# A nanobody at the surface of a (2Fe-2S)-binding protein

How do you cover a surface where leucines and aromatic rings lie close to an aspartate and an arginine? A binder has to shield the nonpolar groups from water while accommodating two opposite charges. That is the problem posed by our target, a (2Fe-2S)-binding protein from Pseudomonadota.

Here is the target: MAFTPITPADMAPGTSRFVQHAGAAFLVVRDGDGTLHALDGLCSHALLPLEGARVRRGHVLCPHHGARFEIATGAAKGPPAHCGLRTWPVREKDAMIELDLSA

And here is our starting nanobody: QLQLQESGPGLVKPSETLSLTCTVSGGLSGFGAYIWGWIRQPPGKGLEWIGHIYDGRYTNYNPSLENRVTISVDTSKNQFSLKLSSVTAADTAVYYCARLAFVGVGRFEPDVRGQGTLVTVSS

The two are predicted to dock like this:
Amino acid sequence: MAFTPITPADMAPGTSRFVQHAGAAFLVVRDGDGTLHALDGLCSHALLPLEGARVRRGHVLCPHHGARFEIATGAAKGPPAHCGLRTWPVREKDAMIELDLSA
Amino acid sequence: QLQLQESGPGLVKPSETLSLTCTVSGGLSGFGAYIWGWIRQPPGKGLEWIGHIYDGRYTNYNPSLENRVTISVDTSKNQFSLKLSSVTAADTAVYYCARLAFVGVGRFEPDVRGQGTLVTVSS
């Protein structure tokens, strides 16, 4: 288990943030109840960035094609999504959001 | 510090399969979080992207090569591989494995690269 600080914890509920760390990309979500989640920042074989993804009722919406993904599981929720997103363990510590990249 | 090292035969006969392995070492956490790729440099020419793999399964290949290329991952060994089938003399090059960094939509650049290994396709 190797939590790594990746971005400040100054995220409002119901927002997402696209974060790059050492060339890898992640989408961090603080959902409406304040719970943190972390997902892959690049979607499927085209590796399209999820920067600007909107958060709505437990889902994120891809800005490129409107695909929906469940925040807690990464599961794709209908067309046009082809695949789910990986999730990463995430925590808030010392005013930073940290991911466990060993998962 | 992260280190990548290519291994495999340096001489391959025409029509056979070129097979290389990249071993990743040096304090890496989260092997599966990164994009791993292969590039090559034919003699006297520039670098040519061959392909890459994300999440151990999402591959993207240079269209000119895609019918002959397979990239795969063994996360238990921190290794990824290249197979290039039906080689000709045109496939003679220095082959590099690399970690690729996202730098824009559809654009990836190596941020860590191996030393390279020469593969010669010759009878």

Every structure and every change in binding is computed, with nothing measured in the lab. Numbering runs sequentially along each chain, without an antibody scheme, and substitutions are always in the binder.

At the start, CDR1 rests A33 against target F26 and W88. CDR2 offers Y54 and D55 to the target's charged pair, D40 and R86. CDR3 lays F102 on a nonpolar patch formed by target F18, L42 and P49.

## F102Y

Applied to the starting design, F102Y is predicted to disfavor binding. The phenylalanine lies against target F18, L42 and P49, and tyrosine adds only a hydroxyl. That group may be awkward on a nonpolar patch, but the variant has no reliable pose to inspect. We keep the starting design.

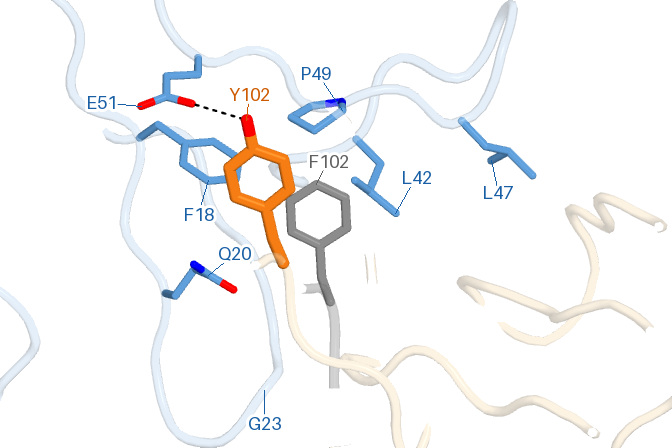
F102Y beside target F18, L42 and P49, with the old side chain gray, the new one orange and target residues blue. Here and below, any dashes link polar atoms that lie close in one sampled model; a bond that most other predictions lack is treated as absent in the text.

## G32D, A33G and L100I

Here we examine G32D, A33G and L100I. Predicted binding is greatly diminished. Beforehand, G32's backbone hydrogen-bonds to target R86, A33 meets target F26 and W88, and L100 in CDR3 grazes target G23. Losing alanine's methyl could cost packing, but the pose is uncertain and we cannot separate the substitutions.

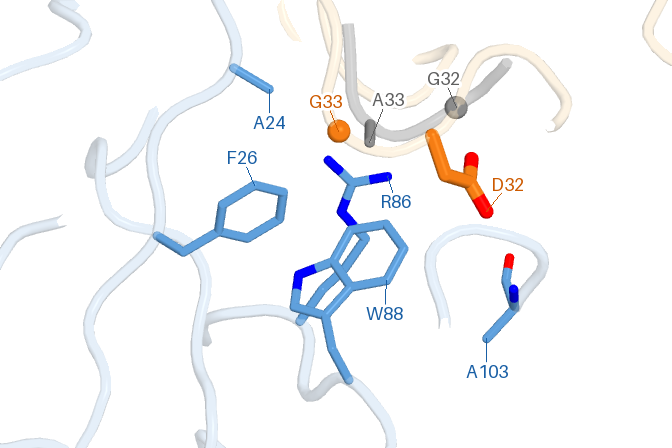
A33G and G32D, laid onto the earlier design's pose, near target F26, R86 and W88.

## A33V and R99Y

With A33V and R99Y, we expect a worse binder. Valine adds branching where alanine meets target F26 and W88, while tyrosine replaces a flexible CDR3 arginine against target A22. Either might fit poorly, though no dependable pose emerges to tell us.

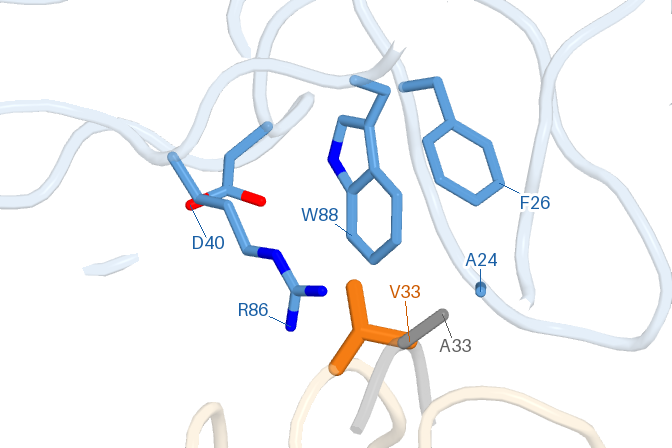
A33V near target F26 and W88.

## G32R and Y54K

G32R with Y54K probably improves binding, the prediction says. Y54's hydrogen bond to target D40 gives way to a salt bridge from K54, which also lies against target L42 and L47. Position 32 loses its backbone hydrogen bond to target R86 and brings a like charge near it. The salt bridge seems the likelier benefit, although the substitutions arrive together. We carry both forward.

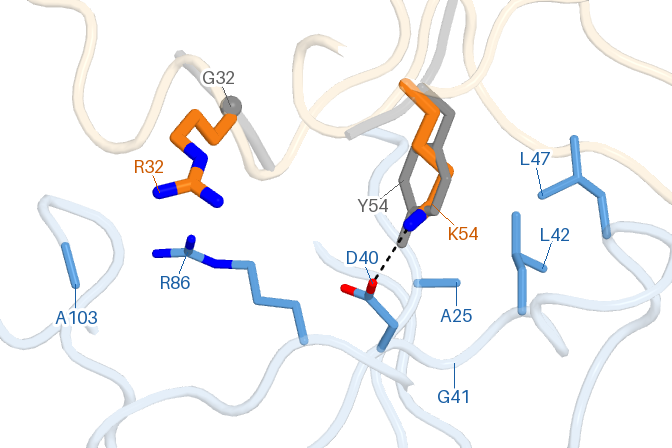
Y54K and G32R with target D40, L42, L47 and R86.

## R32L and F102Y

For R32L with F102Y, the model returns essentially unaltered binding. L32 rests on target R86 without the charge repulsion. Y102 keeps the contacts with target F18, L42 and P49, trading a backbone hydrogen bond with target G23 for one with Q20. So tyrosine can be accommodated here, though opposing effects might be cancelling. Neither substitution is kept.

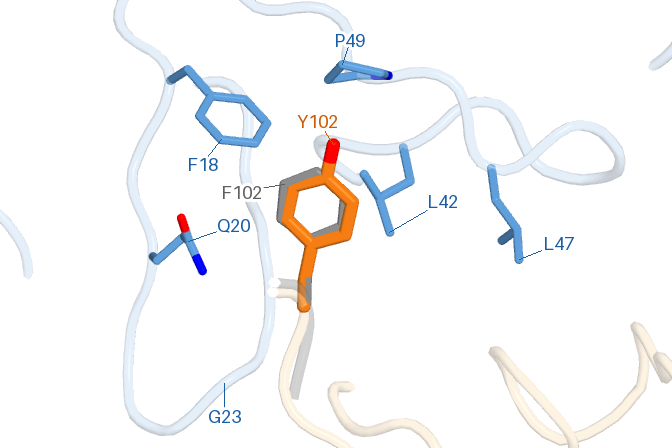
F102Y among target F18, Q20, G23, L42 and P49.

## K54V, D55W and L100R

Applied to the best design so far, K54V, D55W and L100R strongly disfavor predicted binding. They remove the charges that pair with target D40 and R86, and put arginine where leucine brushes target G23. The variant cannot be placed reliably, but losing both salt bridges is a plausible cause.

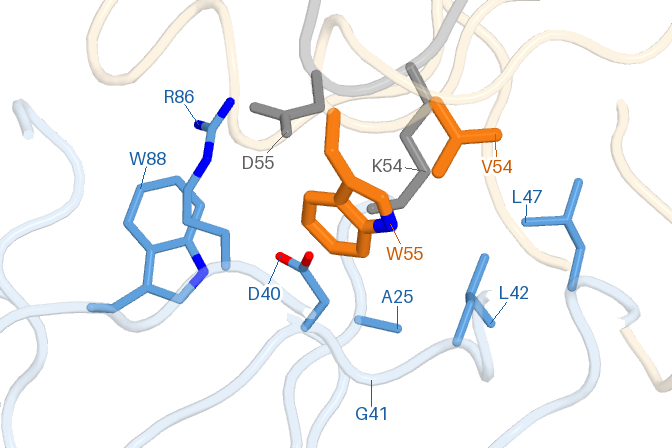
D55W and K54V near target D40, L47 and R86.

## G30E, A33D and Y34L

Here we change CDR1 with G30E, A33D and Y34L. Modelled binding falls sharply, leaving no trustworthy pose. Originally, G30 pairs backbones with target L101, A33 meets target F26 and W88, and Y34 covers target A22 and A24. A carboxylate against those aromatic rings could be costly, though any of the three may contribute.

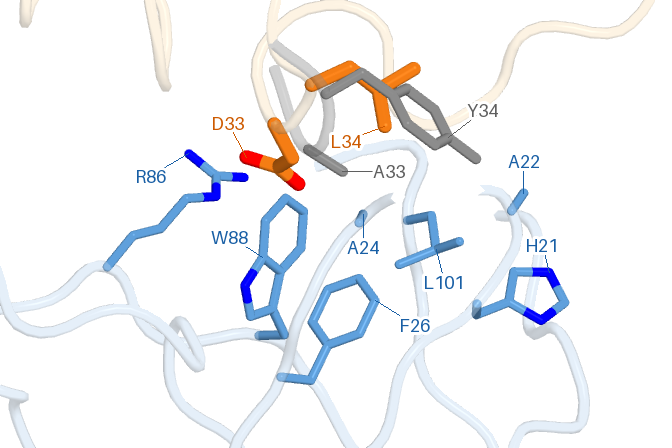
A33D and Y34L, laid onto the earlier design's pose, near target A22, A24, F26 and W88.

## Y58V

Y58V gives a better binder by prediction. In CDR2, the tyrosine leans on target C83, whereas valine sits against target S44 and L47. Next door, binder R57 gains a hydrogen bond to the backbone of target G84, although K54 loses touch with target L42. The smaller side chain may let this loop settle more comfortably. V58 joins the best design so far.

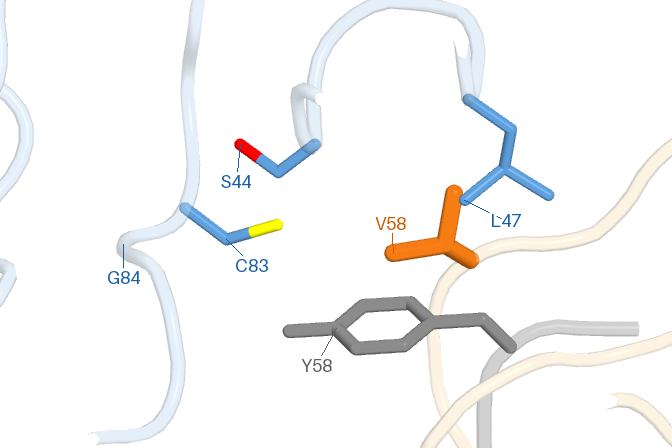
Y58V with target S44, L47, C83 and G84.

## S29W, A101T and F102Q

S29W, A101T and F102Q are expected to impair binding severely. S29 only skims target L101 and S102, and A101 skims target G23, but F102 nestles among target F18, Q20, L42 and P49. A polar amide may serve that patch badly. Without a credible pose, crowding from the other two remains possible too.

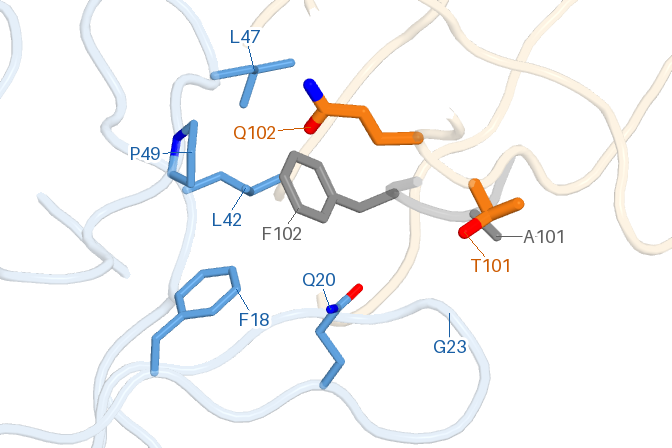
F102Q and A101T, laid onto the earlier design's pose, near target F18, G23, L42 and P49.

## L28S, I35V and F102L

For L28S, I35V and F102L, the model reports improved binding. In CDR1, position 28 has no persistent contact either way, and position 35 still just brushes target L42. L102 retains the packing against target F18, Q20, L42 and P49 but drops the backbone hydrogen bond to target G23, which binder Y34 now contacts. Perhaps leucine fills the patch more easily than a rigid ring, though we cannot assign it the credit. All three are carried forward.

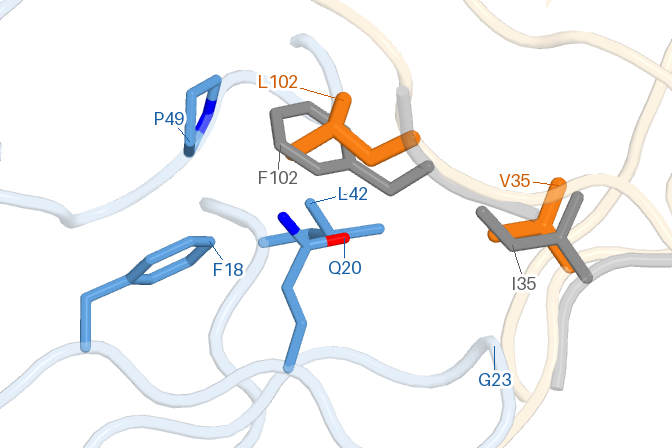
F102L and I35V with target F18, Q20, G23, L42 and P49.

## F108Y

Applied to this new design, F108Y disfavors computed binding. The CDR3 ring stays on target L42 and gains a hydrogen bond to the backbone of target L47. Elsewhere, binder S29 picks up target S102, while binder L102 loses target L42. The new bond may not repay that disturbed packing. We keep F108.

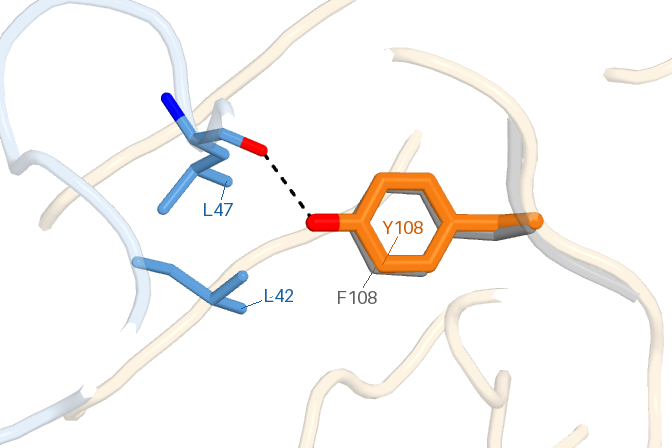
F108Y beside target L42 and L47.

## V35I and L102F

Here we examine two reversions, V35I and L102F. Predicted binding is diminished. Position 35 grazes target L42 as before. F102 recovers its backbone hydrogen bond with target G23, while binder Y34 loses its contact there. Since S28 stays in place, we can infer that V35, L102 or both contribute to the earlier gain, and both remain.

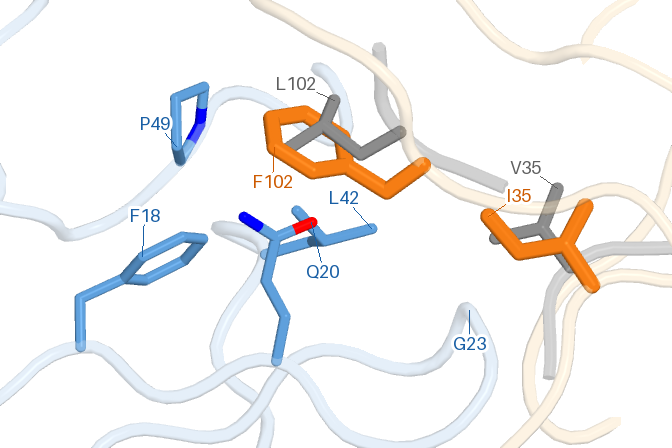
L102F and V35I near target F18, G23, L42 and P49.

## R32Q and A33F

With R32Q and A33F, we expect a much worse binder. Q32 still lies against target R86, now without a like charge, and F33 reaches target L101 as well as W88. Binder Y34 and K54 also gain contacts. But G30 loses its backbone hydrogen bond with target L101, suggesting that the bulky ring displaces CDR1.

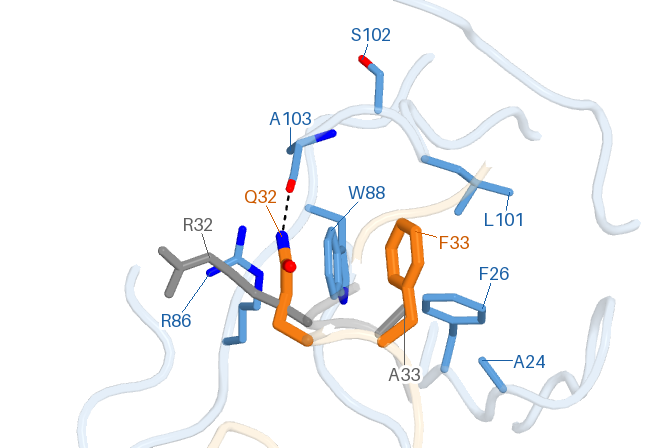
A33F and R32Q with target R86, W88 and L101.

## G30W and R57G

G30W with R57G probably impairs binding badly, according to the model. Tryptophan adds bulk where glycine pairs backbones with target L101. Removing R57's side chain takes away the group that reaches target C83 and G84. Either could matter, and the variant's placement is unresolved.

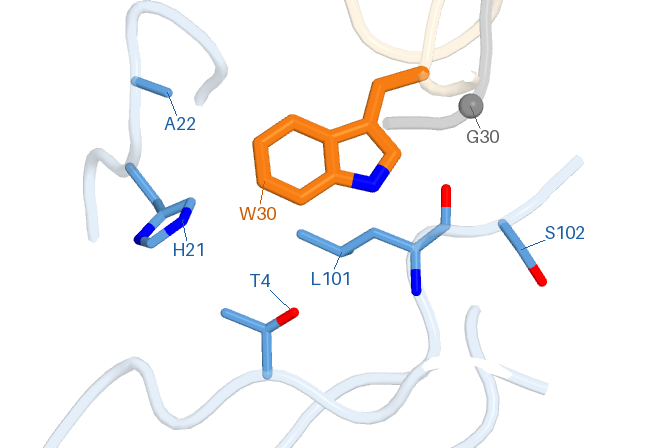
G30W near target L101 and S102.

## A33L and K54A

For A33L with K54A, the model gives heavily impaired binding. Leucine enlarges the small residue against target W88, while alanine cannot replace lysine's salt bridge to target D40 and offers less to target L47. With no convincing pose, both remain suspects.

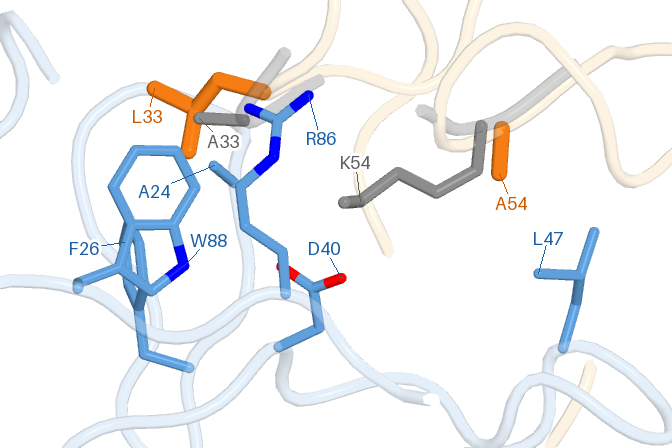
A33L and K54A near target D40, L47 and W88.

## K54T

Applied alone to the best design so far, K54T strongly disfavors predicted binding. Threonine keeps contact with target L47, but the salt bridge to target D40 disappears. Binder R57 also leaves target C83. A new backbone hydrogen bond from R32 to target R86, and relief of D55's repulsion from target D40, apparently fail to compensate. This is our clearest evidence for lysine here.

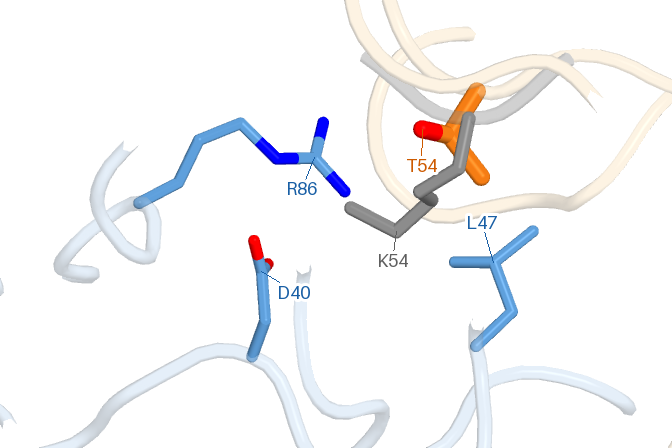
K54T with target D40, L47 and R86.

## L102Y

Here we try L102Y. Computed binding is greatly reduced. Tyrosine holds on to target F18 and P49 but loses Q20 and L42. Binder V105 also comes off target P49, although S29 gains target S102. Tyrosine keeps more packing in the earlier R32L variant, so its fit seems to depend on the surrounding design.

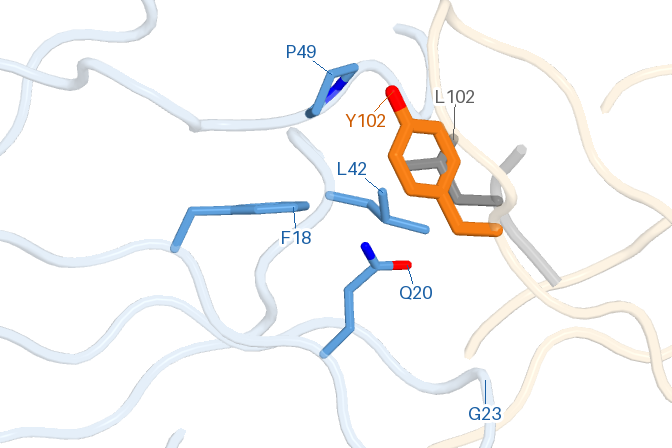
L102Y among target F18, Q20, L42 and P49.

## Y34L and D55E

Y34L with D55E makes a far worse binder by prediction. Yet L34 still covers target G23 and A24, and E55 keeps the salt bridge to target R86 while adding packing there. Binder L102 loses target Q20, while K54 and F108 gain contacts. These shifts do not readily explain so large a drop, and neither substitution is kept.

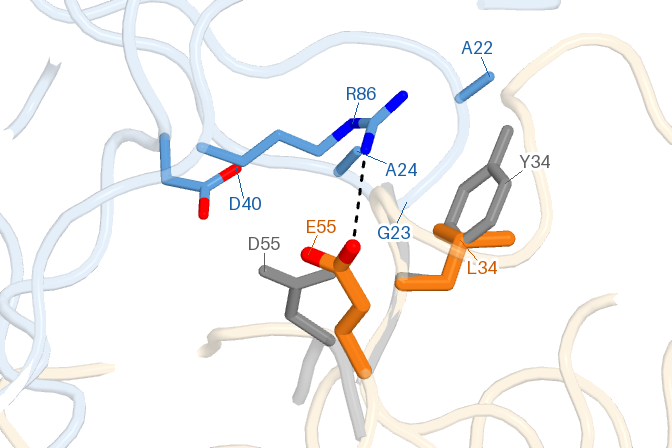
Y34L and D55E with target G23, A24, D40 and R86.

## The resulting design

The best design overall carries L28S, G32R, I35V, Y54K, Y58V and F102L. Its predicted binding is far better than the starting design's, with moderate confidence in the modelled interface.

Here is its sequence: QLQLQESGPGLVKPSETLSLTCTVSGGSSGFRAYVWGWIRQPPGKGLEWIGHIKDGRVTNYNPSLENRVTISVDTSKNQFSLKLSSVTAADTAVYYCARLALVGVGRFEPDVRGQGTLVTVSS

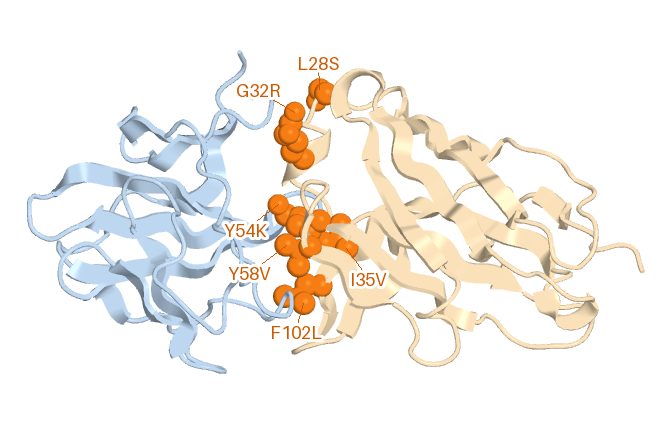
The whole final complex, with the target pale blue, the binder pale orange and side chains that differ from the start as orange spheres.

## What this target wants

At the charged pair, the predictions favor complementary charges: binder K54 for target D40, and binder D55 for target R86. Nearby, they favor a compact V58 against target S44 and L47, with R57 reaching target C83 and G84.

On the nonpolar patch, they favor hydrophobic side chains: L102, in company with V35, against target F18, L42 and P49, supported by binder V105 and F108. In CDR1, they favor keeping G30 and A33 small beside target L101 and W88, and Y34 over target G23 and A24, although that evidence comes entirely from combined substitutions.

The predictions argue against removing lysine at binder position 54, replacing alanine at 33, or adding polar groups at 102 and 108. An extra contact is not enough reason to keep a substitution, so check what the neighboring residues lose.